Redesigning an antibody against a HicB-like antitoxin domain

The target is a HicB-like antitoxin domain-containing protein from the Parcubacteria group.

Target sequence: MISFPSIKLTVNFIKDRKQVVAYSPALDISTVGKSEKHAKKRFQELVHIFLKDISERNVVAEVLTELGWRKITAPNRKSTWMPPDVHSINLKIPMVA

Starting antibody Fv, with VH and VL each numbered sequentially: VH: QVQLVQSGAEVKKPGSSVKVSCKASGGYLKYLRISWVRQAPGQGLEWMGWIFGFNRMTNYAQKFQGRVIITADESSNTAYMELNSLKSEDTAVYYCAKTRPLSSSDSGSTAGGPLDIWGQGTMVTVSS VL: DIVLTQTPLSLPVSLGDQASISCRSSQSLLHSNGNNYLHWYLQKPGQSPKLLIYKASNRESGVPDRFSGSGSGTDFTLKISRVEAEDLGVYFCSQTISFFTTTFGAGTKLELK

A model of the two together, with the target as the first chain:
Amino acid sequence: MISFPSIKLTVNFIKDRKQVVAYSPALDISTVGKSEKHAKKRFQELVHIFLKDISERNVVAEVLTELGWRKITAPNRKSTWMPPDVHSINLKIPMVA
Amino acid sequence: QVQLVQSGAEVKKPGSSVKVSCKASGGYLKYLRISWVRQAPGQGLEWMGWIFGFNRMTNYAQKFQGRVIITADESSNTAYMELNSLKSEDTAVYYCAKTRPLSSSDSGSTAGGPLDIWGQGTMVTVSS
Amino acid sequence: DIVLTQTPLSLPVSLGDQASISCRSSQSLLHSNGNNYLHWYLQKPGQSPKLLIYKASNRESGVPDRFSGSGSGTDFTLKISRVEAEDLGVYFCSQTISFFTTTFGAGTKLELK
């Protein structure tokens, strides 16, 4: 099981008629909700499921590299993944096999 | 590199439906955003919609809303486009294409990427 | 909806000519991040479209440097410095200023005189 560090990612909220779309440019994933609050909740769930899936399938490097992420060595760990759009970051070392 | 291979040509009668498949190889469809684009004979390209394979979220062009259904199947690594209530003007080559994810220079943007990998196309002919 | 207007619709050339194709957008494709979300595709006879230029001016890998894209906002140009036989086909511009939708220009057919 791979865990990802606590990272701040930009999430855009876009009104579309009676719905709100949540979108992450860094992950190129989106979901929809009835309100911004609902879309945010569904998006947080989606991100966790997405990251869990790519780690369980052992395709983290393949997927994140295509999305423009970079693998770097953190001071107290072997390596971690940096998103393409990093405005600020609290770095934690992921458990990577 | 991802490759997209589409199902074979189809001949359909007006009022029927067609379901075109788009199988991915060299990658996992569930992590791709797949668009469908059609081209009537001698005409230009017309975007129909996209699907994101992971959560199967879709968006359709207004012209096709209510007639098109785009789906994805993880187990077969295949996306599908179904077009209902076919008319003669639906005669076209139907393409699937992969969106290239945007890079770090596109940060904070709600923009999308170009279509970087295309299937070979599927001719659908609608005639009585 | 964002409308892309290509001119000319047909461009007869001799091999070795320069060629210039215009794409005009009904709305600005320039984002506040400085990028223009306008792309160019070439469809050779009997083939699928292929990405040629992305974000107005960036050549796709493997695209010869005789192709160049320019422009910003609503006015964009694709130039071919010396047309070769393999360049013949239909050129489409496309926009993706929003990830929700894509639209295409009507196409410009580059053909021999």

Every structure and binding outcome here comes from a model, not from a measurement.

Trial 1 is VH Phe52Asn + VL Phe99Ile. VH Phe52, in CDR-H2, rests on target Ile29, and VL Phe99, in CDR-L3, on target Tyr23 and Ser30. Is the variant predicted to bind more or less tightly than its parent, the starting design?

Result: Less tightly. The model cannot place it with confidence. Both swaps remove an aromatic ring from the target's strands, and either loss could matter.

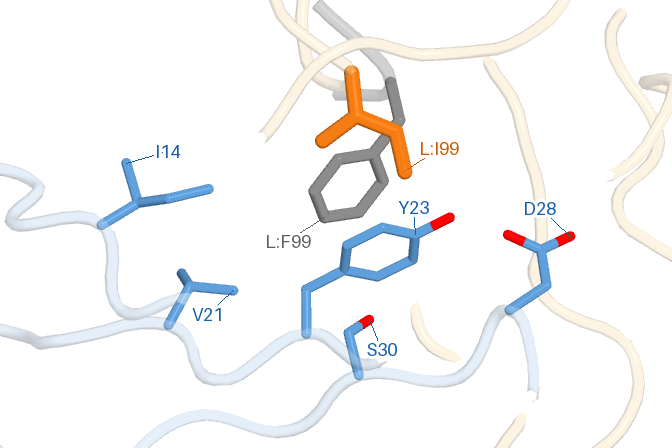
VL Phe99Ile near target Tyr23 and Ser30, with the old side chain gray, the new one orange and target residues blue. These views use one predicted model apiece and draw its polar contacts as dashes; the description keeps to bonds found in a majority of the models.

Trial 2 is VH Tyr31Leu + VL Phe100His. VH Tyr31, in CDR-H1, lies against the target's helical Phe50, Ile54, Val59 and Val63 and hydrogen-bonds to Asp53. VL Phe100 touches target Val21. Is this a predicted upgrade or downgrade?

Result: A downgrade, with no reliable pose. Leucine cannot make tyrosine's hydrogen bond, and histidine is a more polar neighbor for valine, so both are suspects.

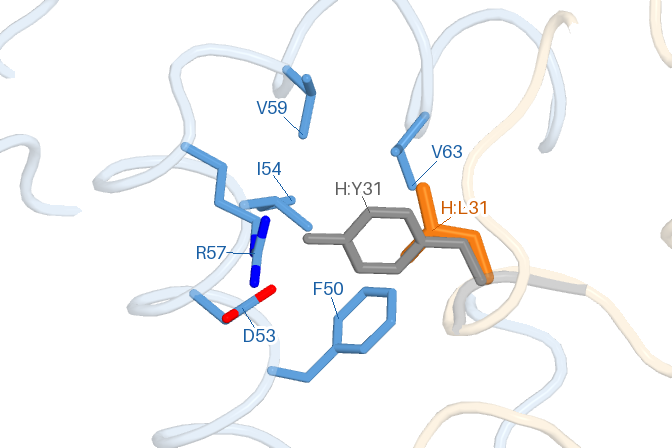
VH Tyr31Leu laid onto the parent's pose, near target Phe50, Asp53 and Val63.

Trial 3 is VH Tyr28Val + VH Pro101Asn. VH Tyr28 leans on target Val59, while VH Pro101, in CDR-H3, meets target Glu66 and Leu67. Is the variant a stronger predicted binder?

Result: No, weaker, and its placement is uncertain. Valine has less reach than tyrosine, and losing proline may loosen the long CDR-H3.

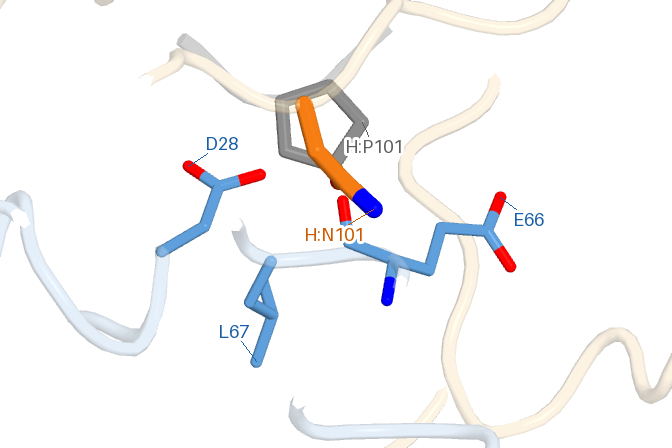
VH Pro101Asn with target Asp28, Glu66 and Leu67.

Trial 4 is VH Met57Trp + VH Ser109Gln. VH Met57 stretches across target Val21, Ser30, Thr31 and Val32, and the backbone of VH Ser109 hydrogen-bonds to target Asn12. Should we expect tighter or looser binding?

Result: About the same, so the parent stays. Tryptophan keeps Val21 and Ser30 but lets go of Thr31 and Val32, while VH Phe52 picks up target Tyr23. Glutamine preserves the bond to Asn12, which makes sense for a bond made by the backbone.

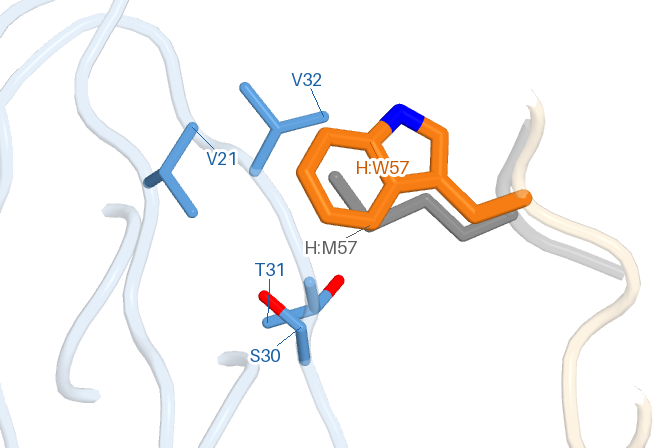
VH Met57Trp with target Val21, Ser30, Thr31 and Val32.

Trial 5 is VH Tyr31Trp + VH Ser104Glu. VH Tyr31 bridges the target's hydrophobic helical patch and Asp53, and VH Ser104 touches Pro84 in a target loop. Does the model see an upgrade or a downgrade?

Result: A downgrade, without a convincing complex. Tryptophan may fit the tyrosine site poorly, or glutamate may be repelled by nearby target Asp85.

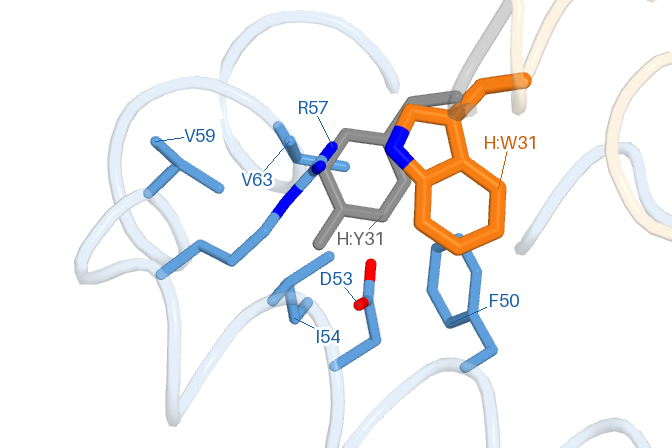
VH Tyr31Trp among target Phe50, Asp53, Ile54 and Val63.

Trial 6 is VH Met57Leu + VL Phe99Val. Both old residues touch target Ser30, with VH Met57 also covering Val21, Thr31 and Val32, and VL Phe99 covering Tyr23. Is predicted binding stronger?

Result: No, weaker, and no pose is trustworthy. This is the second setback involving a branched aliphatic residue at VL 99, which suggests the ring matters, though neither swap was tested alone.

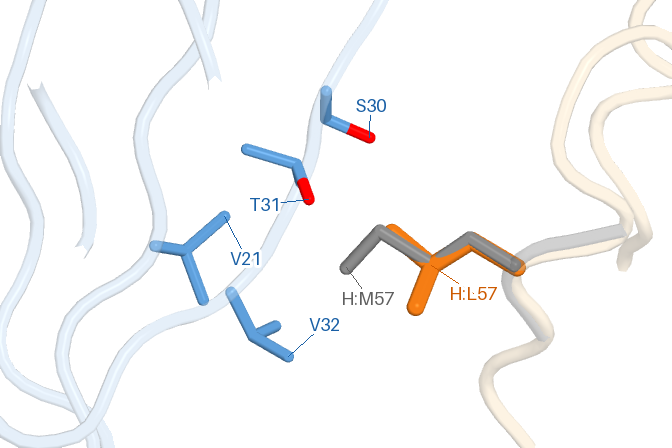
VH Met57Leu beside target Val21, Ser30, Thr31 and Val32.

Trial 7 is VH Phe54Ile + VH Asn55Trp. VH Phe54 sits against target Leu46, Ile49, Phe50 and Asp53. VH Asn55 touches Leu46 and hydrogen-bonds to the backbone of target Ser30. Is the modelled binding tighter or looser?

Result: Looser, with the docking unresolved. The pair probably disturbs the meeting point of helix and strand, trading away a broad ring and replacing a small amide with a bulky indole.

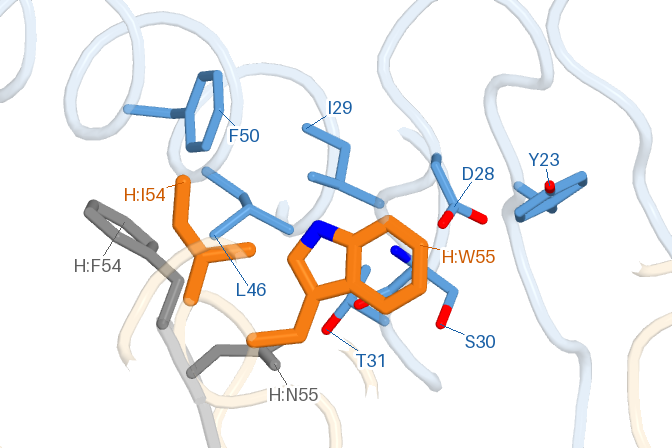
VH Phe54Ile + VH Asn55Trp laid onto the parent's pose, near target Ser30, Leu46 and Phe50.

Trial 8 is VH Tyr31Asp + VH Asn55Ala. The old side chains hydrogen-bond to target Asp53 and the Ser30 backbone respectively, and both touch hydrophobic helix residues. Is this a computed upgrade or downgrade?

Result: A downgrade, and the model finds no dependable arrangement. Aspartate would bring negative charge to a greasy patch beside Asp53, and alanine has no side-chain hydrogen bond to offer.

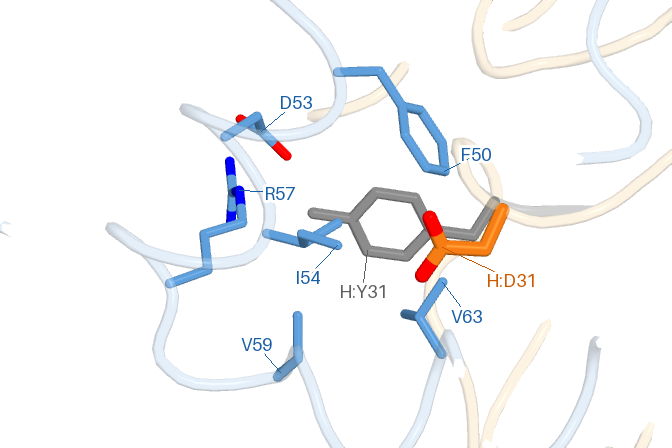
VH Tyr31Asp laid onto the parent's pose, near target Phe50, Asp53 and Ile54.

Trial 9 is VH Lys30Arg + VH Ser104Thr. VH Lys30 forms a salt bridge with target Asp53, close to the like-charged Arg57. VH Ser104 touches target Pro84. Is the variant expected to bind more strongly?

Result: Yes, and it becomes the parent. Arginine keeps the salt bridge and also packs against Arg57, as flat guanidinium groups can despite their charge. Threonine contacts and hydrogen-bonds to target Asp85. Either could explain the gain. Elsewhere, VH Tyr28 gains a hydrogen bond to target Glu62, while salt bridges from VH Arg33 to target Asp28 and VH Lys98 to target Glu66 drop out.

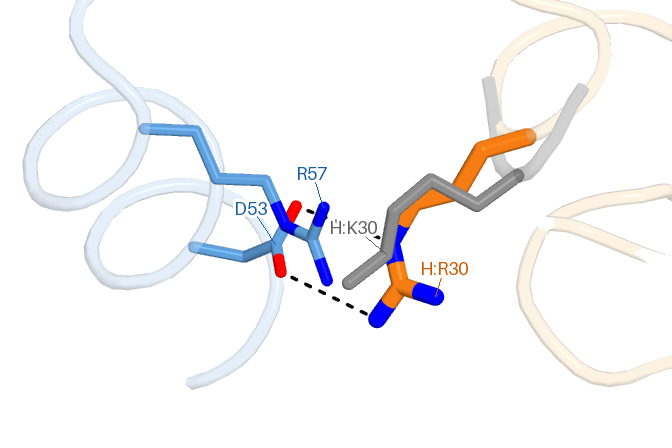
VH Lys30Arg with target Asp53 and Arg57.

Trial 10 is VH Arg30Lys + VH Thr104Leu. VH Arg30 engages target Asp53 and Arg57, and VH Thr104 bonds to target Asp85. Does predicted binding tighten or loosen?

Result: It loosens greatly, and the pose becomes uncertain. Lysine supported a pose in the starting design, so suspicion leans toward leucine, which is bulkier and has no hydroxyl for Asp85.

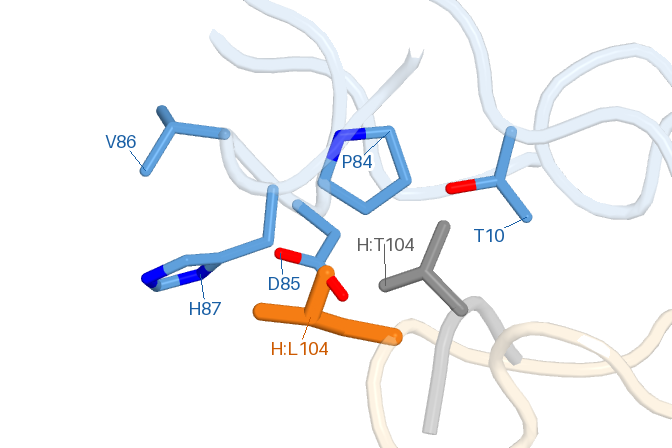
VH Thr104Leu laid onto the parent's pose, near target Pro84, Asp85 and His87.

Trial 11 is VH Tyr28Gly + VH Phe54Tyr. VH Tyr28 touches target Val59 and bonds to Glu62, while VH Phe54 covers target Leu46, Ile49, Phe50 and Asp53. Is the prediction an upgrade or a downgrade?

Result: A large downgrade, with no credible placement. Glycine removes a side chain and may make CDR-H1 floppier, while tyrosine pushes a hydroxyl into a mostly nonpolar site.

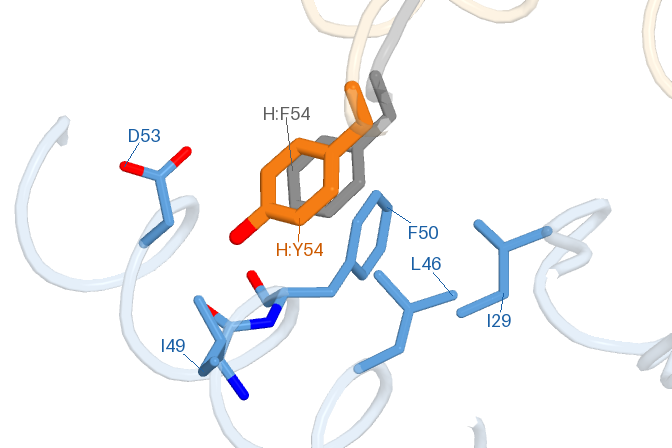
VH Phe54Tyr with target Leu46, Ile49, Phe50 and Asp53.

Trial 12 is VH Pro101Arg + VL Phe100His. In this parent, VH Pro101 rests on target Asp28, and VL Phe100 on target Ile14, Asp16 and Val21. Is this a stronger binder in the model?

Result: No, weaker, and the pose shifts. Arginine forms salt bridges with target Asp28 and Glu66 and touches Leu67, but histidine only grazes Asp16. VH Phe52 also loses target Tyr23 and Ser30. The new charge pairs may not repay the lost packing and proline's rigidity.

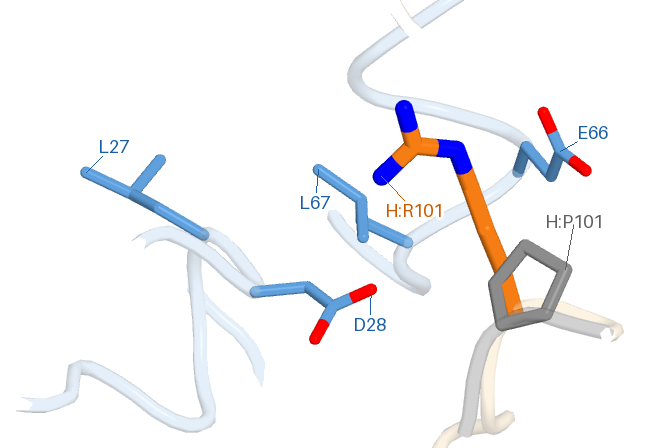
VH Pro101Arg near target Asp28, Glu66 and Leu67, with the old binder laid onto the new pose.

Trial 13 is VH Asn59Leu + VH Thr110Pro. VH Asn59, in CDR-H2, has no consistent target contact, and VH Thr110, in CDR-H3, touches target Ile14. Is the variant predicted to bind more or less tightly?

Result: More tightly, so both swaps carry forward. The pose moves, with proline nestling against target Asn12, Ile14 and Tyr23 and leucine just brushing Asp16. VH Arg33 regains target Asp28, while VH Tyr28 loses its contacts. Proline's wider contact and stiffer backbone offer a plausible explanation, but leucine may contribute.

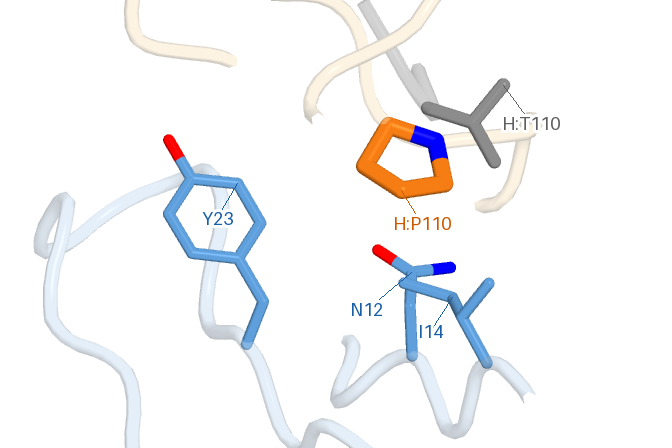
VH Thr110Pro near target Asn12, Ile14 and Tyr23, with the old binder laid onto the new pose.

Trial 14 is VH Arg30Thr + VH Pro110Ile. VH Arg30 pairs with target Asp53 and lies along Arg57, while VH Pro110 meets target Asn12, Ile14 and Tyr23. Should we expect an upgrade or a downgrade in binding?

Result: A large downgrade, and the model cannot settle on a complex. Threonine cannot form the salt bridge and isoleucine lacks proline's constraint, so two separate anchors may weaken together.

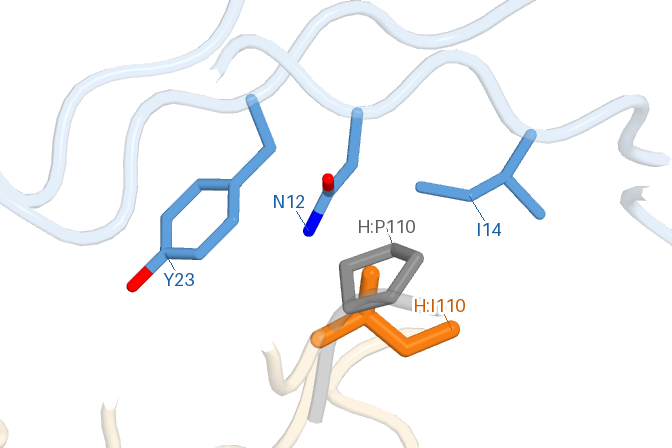
VH Pro110Ile with target Asn12, Ile14 and Tyr23.

Trial 15 is VH Pro114Val + VL Thr101Pro. These positions lie in CDR-H3 and CDR-L3, and neither old residue steadily touches the target. Is computed binding stronger?

Result: Yes, and this is the new parent. Neither new residue makes steady contact either. Framework VH Gln65 now reaches target Arg17, VL Phe99 takes over target Ile14 from VL Phe100, and VH Ser103 leaves target Pro25 and Ala26. The contacts do not clearly explain the gain, though altered loop shapes might.

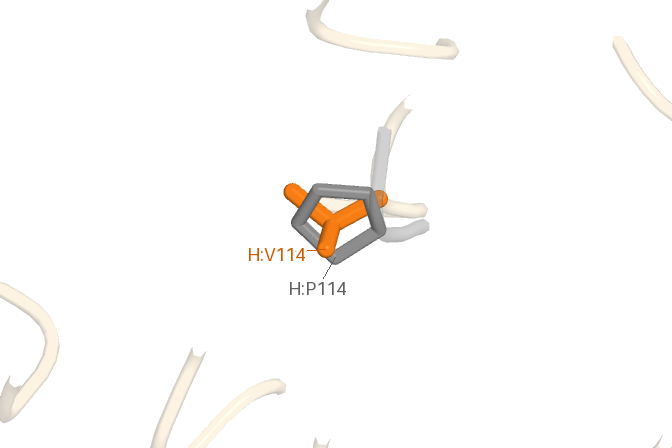
VH Pro114Val, with no target residue close enough to draw.

Trial 16 is VH Ser105Val + VL Phe99Gln. The backbone of VH Ser105 hydrogen-bonds to target His87, and VL Phe99 lies on target Ile14 and Tyr23. Does the model predict tighter or looser binding?

Result: Much looser. Valine touches target Pro84, its backbone bond moves to Thr10, and VH Gln65 loses target Arg17. Glutamine still reaches Ile14 and Tyr23, but a polar amide is probably a poorer partner for them than a ring. The rearrangement at VH 105 could share the blame.

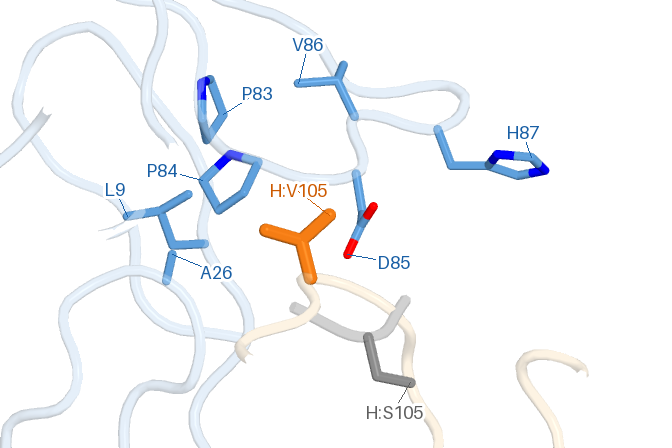
VH Ser105Val near target Pro84 and His87, with the old binder laid onto the new pose.

Trial 17 is VH Tyr28Leu + VH Phe54Tyr. VH Tyr28 now has no lasting target contact, while VH Phe54 still covers target Leu46, Ile49, Phe50 and Asp53. Is this a predicted upgrade or downgrade?

Result: A downgrade. Leucine makes no lasting contact either. Tyrosine keeps Leu46, Phe50 and Asp53, but swaps packing on Ile49 for a hydrogen bond to its backbone. Burying the hydroxyl may cost more than that bond returns, although both trials with this swap also change VH 28.

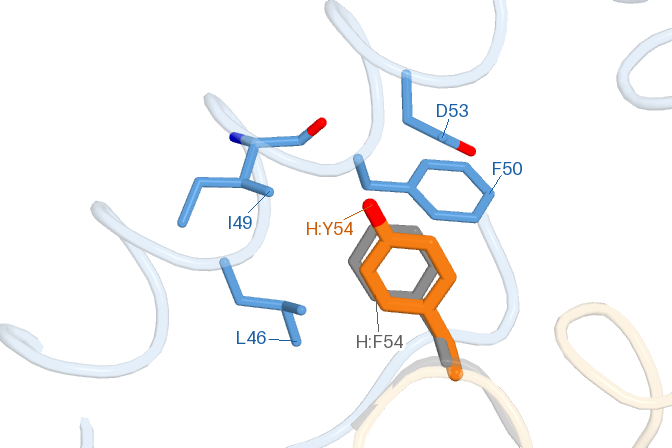
VH Phe54Tyr against target Leu46, Ile49, Phe50 and Asp53.

The best design comes from trial 15, with a confidently modelled interface and far better predicted binding than the start. It carries VH Lys30Arg + VH Asn59Leu + VH Ser104Thr + VH Thr110Pro + VH Pro114Val + VL Thr101Pro.

Its sequence is: VH: QVQLVQSGAEVKKPGSSVKVSCKASGGYLRYLRISWVRQAPGQGLEWMGWIFGFNRMTLYAQKFQGRVIITADESSNTAYMELNSLKSEDTAVYYCAKTRPLSTSDSGSPAGGVLDIWGQGTMVTVSS VL: DIVLTQTPLSLPVSLGDQASISCRSSQSLLHSNGNNYLHWYLQKPGQSPKLLIYKASNRESGVPDRFSGSGSGTDFTLKISRVEAEDLGVYFCSQTISFFPTTFGAGTKLELK

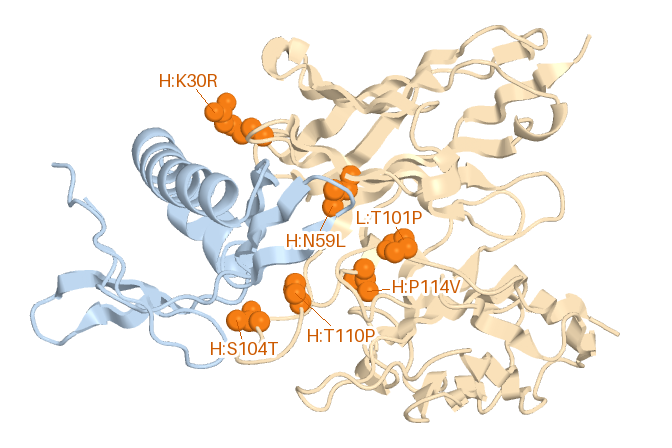
The whole final complex, with the target pale blue, the binder pale orange and side chains that differ from the start as orange spheres.

So what does this target want? Every trial changes two residues, so the lessons for single positions are inferences. On the helices, the predictions favor aromatic packing, with VH Phe54 on target Leu46, Ile49 and Phe50, and VH Tyr31 on target Phe50, Ile54, Val59 and Val63 while bonding to Asp53. They also favor complementary charges around those rings: VH Arg30 with target Asp53, VH Arg33 with target Asp28, VH Lys98 with target Glu66, and VH Glu74 with target Arg57.

Along the strands, the predictions favor VH Phe52 on target Ile29, VH Asn55 bonding to the target's Ser30 backbone, and VH Pro110 and VL Phe99 on target Ile14 and Tyr23. VH 57 accepts methionine or tryptophan, and a small hydroxyl side chain appears to suit VH 104. Loop positions that do not touch the target can matter too.

The predictions argue against replacing the interface rings with aliphatic or polar side chains, enlarging VH Tyr31 or VH Phe54, putting a bulky or acidic residue at VH 104, or giving up packing to add a salt bridge.